# Nanobody mutations against a Stenotrophomonas polyhydroxyalkanoic acid system protein

The site on this Stenotrophomonas polyhydroxyalkanoic acid system family protein posed a problem of mixed chemistry. Phenylalanines, prolines and a methionine lay beside small polar residues, glycines and positively charged side chains, so a nanobody had to cover greasy surface without burying polar groups unpaired. All structures and binding changes here were computed, and none was checked by experiment.

Target sequence: MSRLDIRHDHTHSPDVARSVIQEMVAKLGNSFPLKTEWVGDVLNFSGTGVKGLIELIPGQVHVTANLSFPASLMEDRVHGEIQRVLQEKLA

Starting nanobody: QVQLVESGGGSVQAGGSLRLSCAASGYISSIYIMGWFRQAPGKEREGVAALIILIGKTYYADSVKGRFTVSLDNAKNTVYLQMNSLKPEDTALYYCAAGVDSDGRRIPPDGFGYWGQGTQVTVSA

Folding the sequences together gives this model.
Amino acid sequence: MSRLDIRHDHTHSPDVARSVIQEMVAKLGNSFPLKTEWVGDVLNFSGTGVKGLIELIPGQVHVTANLSFPASLMEDRVHGEIQRVLQEKLA
Amino acid sequence: QVQLVESGGGSVQAGGSLRLSCAASGYISSIYIMGWFRQAPGKEREGVAALIILIGKTYYADSVKGRFTVSLDNAKNTVYLQMNSLKPEDTALYYCAAGVDSDGRRIPPDGFGYWGQGTQVTVSA
Repeated sequence: MSRLDIRHDHTHSPDVARSVIQEMVAKLGNSFPLKTEWVGDVLNFSGTGVKGLIELIPGQVHVTANLSFPASLMEDRVHGEIQRVLQEKLA
Repeated sequence: QVQLVESGGGSVQAGGSLRLSCAASGYISSIYIMGWFRQAPGKEREGVAALIILIGKTYYADSVKGRFTVSLDNAKNTVYLQMNSLKPEDTALYYCAAGVDSDGRRIPPDGFGYWGQGTQVTVSA
């Protein structure tokens, strides 16, 4: 089992951050079918060996997730995609 | 309430092939994902291959990619693991496992909750 823990600072509005996070998780769903649910400023996601959450904090996005088989097979790819999207869309 | 029974294990020389079967029974409409795992003596159990039932998406460990193929026969409610070009390193007890969608809403499960008893595969040099 592998664990992701990513904190990304940004200067965007909460609405922009929320939109970027929704788009990011939708794209991850192409590799791993995922269920998602917003509870306040937290997006929970799970399925296909992925369980995690994304918290919207003022000026920061915090992503945590546990990866097990089969998603653990693509840990580096998942980690890189999350960082790439955050860096490109929430600079 | 899912039962899984593996079969097809045995002994083979390196370079040979085997096909494992996993027959599912019980509440099989709840099965979201089927997986094959293996455990060699003195090692931790590892995931080998998986198949998401309704969409047919497959996943393979790097150590078996290109040699092993997972497939489904819906008519028999049976998942297969075709193992080609077998190596002594593939020697292990092979398990079938199922992850179920307990809500019946096609929600991806967190993991594999049902397991078979295992079938032994032995590959001699």

Numbering is sequential along each chain and follows no antibody scheme. Mutations always refer to the nanobody, and target residues are marked as such.

## 1. P108N/D110E

P108N/D110E, in CDR3, reduced predicted binding relative to the starting design. P108 had rested against target P33, L34 and G47, while D110 only skimmed target S46, G47 and G49. The mutant could not be placed reliably and was dropped. Losing a rigid, nonpolar ring may have mattered, but the two mutations could not be separated.

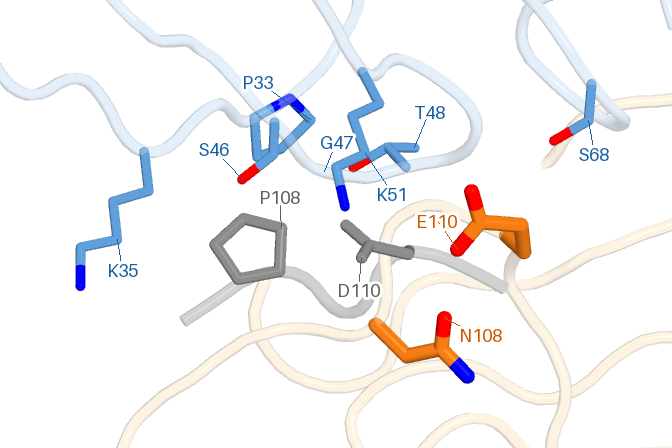
P108N/D110E is laid onto the earlier pose near target P33, K35 and G47, with old side chains gray, new ones orange and target residues blue. Dashes in these pictures mark polar contacts in a single prediction; a bond that most other predictions lack is treated as absent in the text.

## 2. I55T

I55T ranked lower than the starting design. The CDR2 isoleucine had only grazed target P33, yet the smaller, more polar threonine left the binding position uncertain. So faint a contact did not explain the result, and the mutant was set aside.

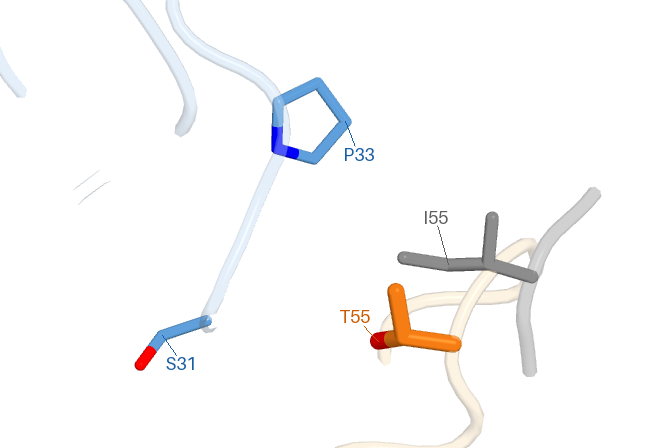
I55T is shown with target S31 and P33.

## 3. I107Q

I107Q was predicted to be advantageous and became the best design so far. This CDR3 position lay against target K35 both before and after. Glutamine may have been a better neighbor for lysine, offering a polar tip as well as a carbon stem, although no new hydrogen bond was seen.

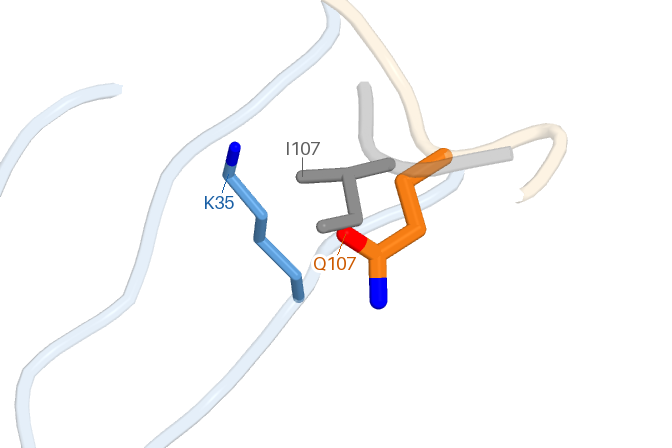
I107Q is shown with target K35.

## 4. P108S

With P108S, predicted affinity decreased sharply, so proline stayed. Its ring had covered target P33, L34 and G47, whereas the serine mutant had no dependable placement. Serine offers less nonpolar surface and frees the backbone, and either could have unsettled CDR3.

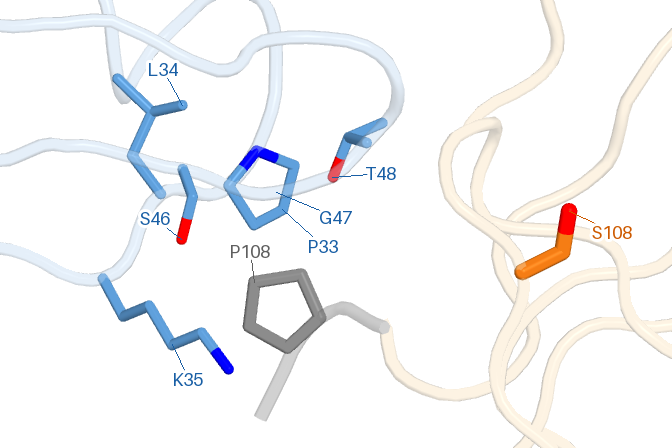
P108S is laid onto the earlier pose beside target P33, L34 and G47.

## 5. Q107S/P109G

Q107S/P109G was less likely to bind, by the model, and was not kept. Q107 had leaned on target K35, but the shorter serine merely brushed target S46. Further along CDR3, P109 had sat loosely by target G47 and T48, and glycine sat loosely by target S46, G47 and V50. Lost reach and added flexibility were both possible causes.

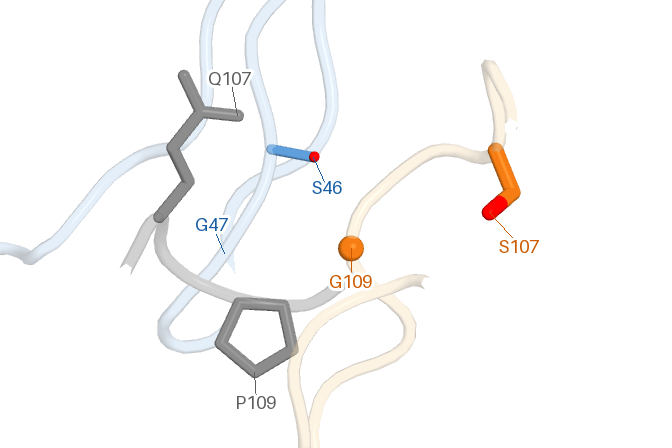
Q107S/P109G is shown near target S46 and G47, with the old binder laid onto the new pose.

## 6. K57T/P108W

K57T/P108W was predicted to be highly damaging and was discarded. K57 in CDR2 had contacted target S31, and P108 the patch at target P33, L34 and G47. No reliable complex emerged. Tryptophan is nonpolar but far bulkier than proline and may not have fitted, though K57T could also have contributed.

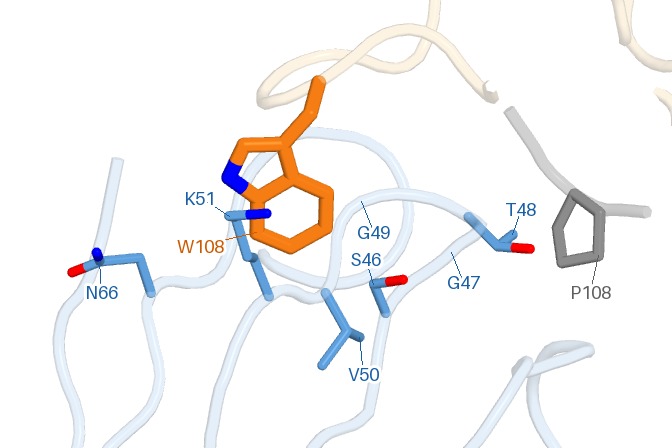
P108W is laid onto the earlier pose near target S46, G47, T48 and K51.

## 7. I33L/I52V

I33L/I52V ranked far below the best design so far. I33 in CDR1 had met target P70, and I52 in CDR2 had met target P33. Both replacements stayed hydrophobic, but leucine moves the branch point and valine is a carbon shorter. The mutant's position was unresolved, suggesting that exact shape mattered at one or both sites, and both isoleucines were retained.

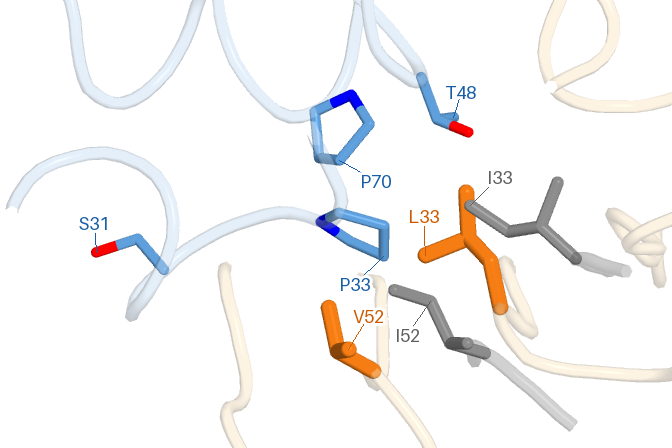
I33L/I52V is shown with target S31, P33, T48 and P70.

## 8. P109A

Predicted binding was greatly reduced by P109A, which was rejected. Proline had made only glancing contact with target G47 and T48, and alanine made similarly faint contact with target V50. Nanobody Q107 also lost its hold on target K35, hinting that the mutation acted through the shape of CDR3.

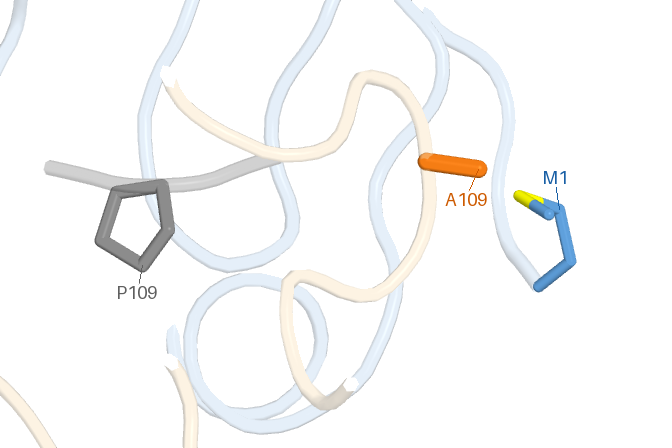
P109A is shown with target M1, the old binder being laid onto the new pose.

## 9. P108G

P108G decreased predicted affinity and was not carried forward. Glycine made no lasting contact where proline had covered target P33, L34 and G47. The nanobody shifted, and target K35 exchanged its contact with Q107 for a salt bridge to D101 in CDR3. That charge pair apparently did not make up for the missing ring.

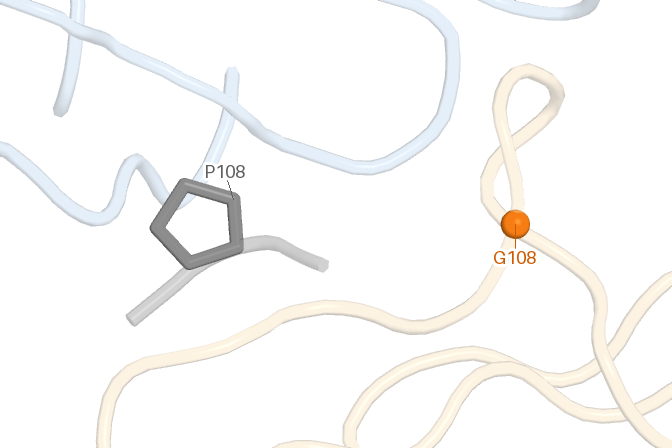
P108G is shown with the old binder laid onto the new pose and no target residue close enough to draw.

## 10. P109T

P109T made binding much less likely, by the model, and proline was kept. The light contacts with target G47 and T48 gave way to an uncertain placement. As with alanine, the cost seemed too large for those contacts alone, so threonine may have favored an unsuitable backbone shape.

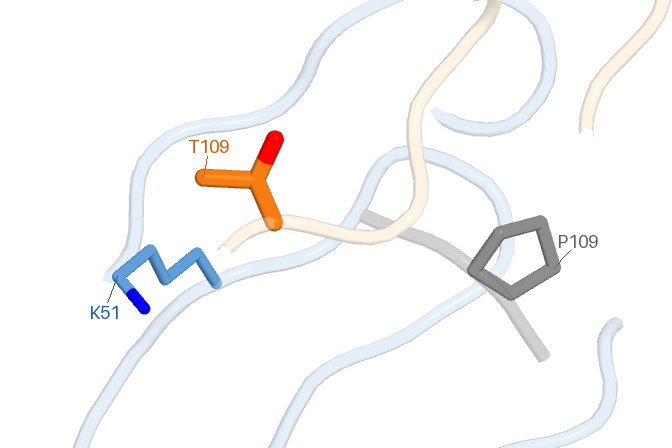
P109T is laid onto the earlier pose near target K51.

## 11. I55T/Y59F

I55T/Y59F, both in CDR2, improved predicted binding and joined I107Q in the best design so far. T55 gave up the slight contact with target P33. F59 kept the tyrosine's packing against target F32, P70 and M74 but lost its hydrogen bond to the backbone of target S31.

A ring without a hydroxyl plausibly suited this greasy patch. I55T alone had ranked lower, which pointed toward Y59F, but that comparison preceded I107Q and Y59F was never tried alone.

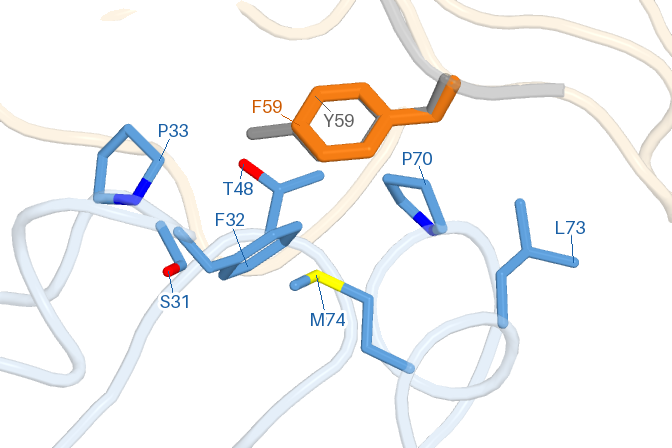
Y59F is shown with target S31, F32, P70 and M74.

## 12. Y32E

Y32E increased predicted affinity and was added to the best design so far. The CDR1 glutamate lay against target P33 as tyrosine had, but the nanobody shifted. I33 and I52 gained contact with target F32, and D101 formed a salt bridge with target K35. Meanwhile Q107 left target K35, and P108 left target P33 and L34.

The benefit probably came from this reseating, since E32 formed no salt bridge itself. Its negative charge may also have suited a site bearing lysines and an arginine.

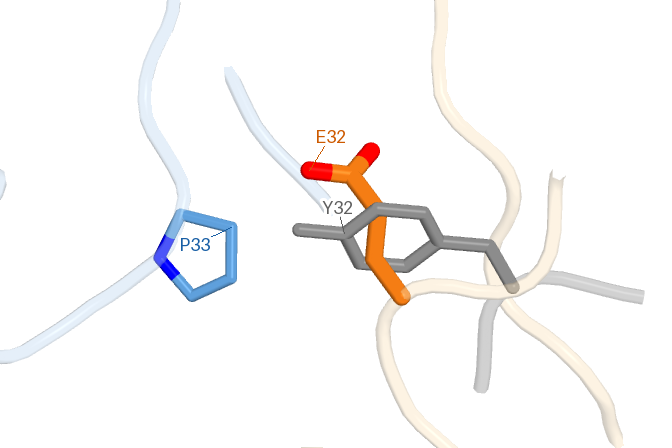
Y32E is shown with target P33.

## 13. I53T/Q107P

I53T/Q107P left predicted binding essentially unchanged and was not adopted. Position 53 in CDR2 had no steady contact as either residue. Q107 had come to rest against target K51, and proline lost that contact, which suggested it contributed little.

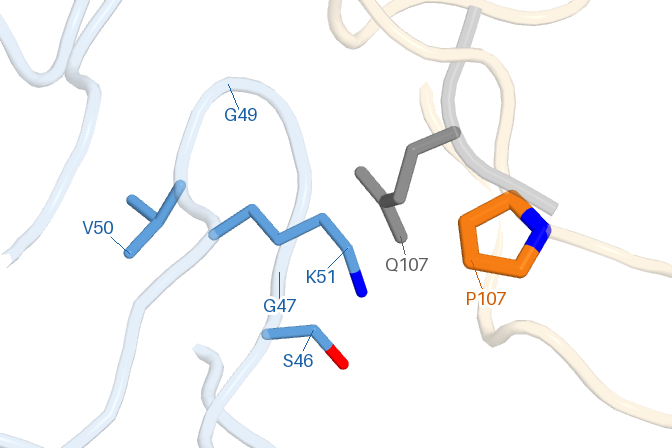
Q107P is shown near target S46, G47, V50 and K51.

## 14. F112L

F112L ranked much lower, so phenylalanine remained. The CDR3 ring had pressed against target T48 and P70, whereas leucine met target F69 in a shifted complex. E32 lost target P33, and I33 traded target F32 and T48 for target F69. Nanobody K65 also approached target R77, a like charge. The broad, flat ring seemed to brace the interface in a way leucine could not.

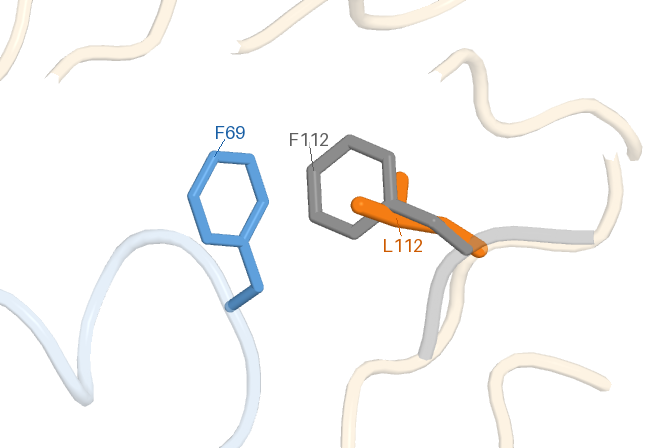
F112L is shown with target F69, the old binder being laid onto the new pose.

## 15. G99Y/G111N

Predicted affinity decreased steeply with G99Y/G111N, and the mutant was dropped. Both CDR3 glycines had lightly touched target T48, with G111 also near target G49 and S68. The mutant found no trustworthy placement. Either side chain might have crowded the target or blocked a backbone turn that glycine allows.

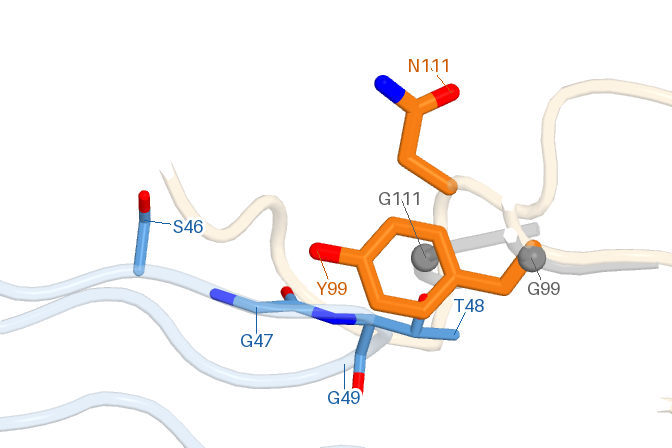
G99Y/G111N is laid onto the earlier pose near target S46, G47, T48 and G49.

## 16. P109G

P109G was predicted to be tolerated, with no gain to carry forward. Proline now only skirted target M1 and S68, while glycine skirted target G47, G49, V50 and K51. Glycine may have reached a backbone shape that alanine and threonine disfavored. However, those mutants and Q107S/P109G preceded the shift with Y32E, so the position may simply have become less demanding.

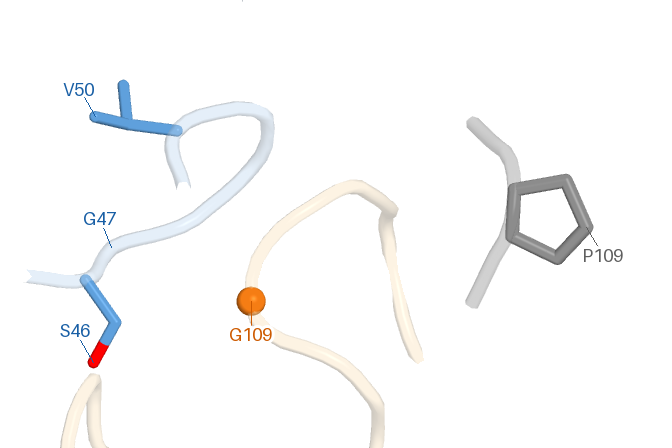
P109G is shown near target S46, G47 and V50, with the old binder laid onto the new pose.

## 17. Q107P

Q107P alone ranked about level with the best design so far and was not taken up. As in the double mutant, this CDR3 position lost contact with target K51. The glutamine that had helped earlier appeared dispensable once the nanobody had shifted.

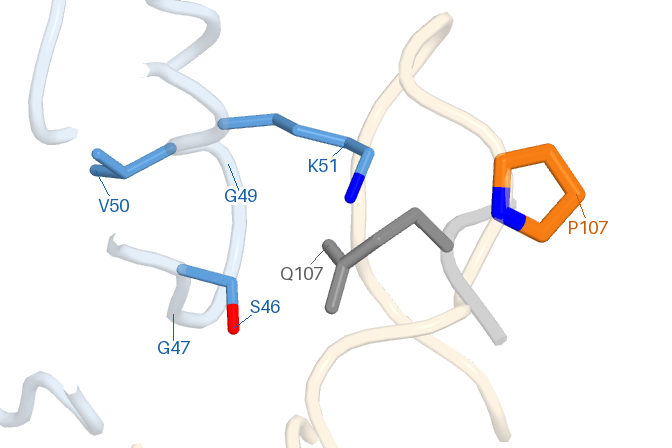
Q107P is shown beside target G47, G49, V50 and K51.

## What the target wanted

The best design overall carried Y32E/I55T/Y59F/I107Q. It ranked far higher than the start, with moderate confidence in its predicted interface.

Final nanobody: QVQLVESGGGSVQAGGSLRLSCAASGYISSIEIMGWFRQAPGKEREGVAALIILTGKTFYADSVKGRFTVSLDNAKNTVYLQMNSLKPEDTALYYCAAGVDSDGRRQPPDGFGYWGQGTQVTVSA

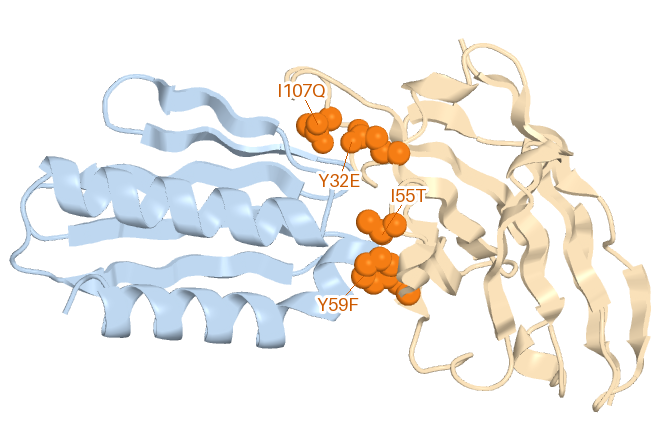
The final complex is shown with the target pale blue, the binder pale orange and side chains that differ from the start as orange spheres.

The predictions favored a closely fitted hydrophobic core over target F32, P33, F69, P70 and M74. It drew on isoleucines at nanobody positions 33 and 52, phenylalanines at 59 and 112, and the unmutated framework F37 and CDR2 A50. Around it, they favored glutamate at 32, in an arrangement where D101 paired with target K35 and D110 made a backbone hydrogen bond with target S68. Position 107 accepted glutamine or proline in that arrangement.

The predictions argued against shrinking F112, reshaping the two isoleucines together, or enlarging G99 and G111 together. Proline was the preferred residue at 108, though tested only before the shift, and at 109 only glycine matched it. Positive charge near target R77 also looked worth avoiding, but the final design still placed K57 there and the benefit of removing it was untested.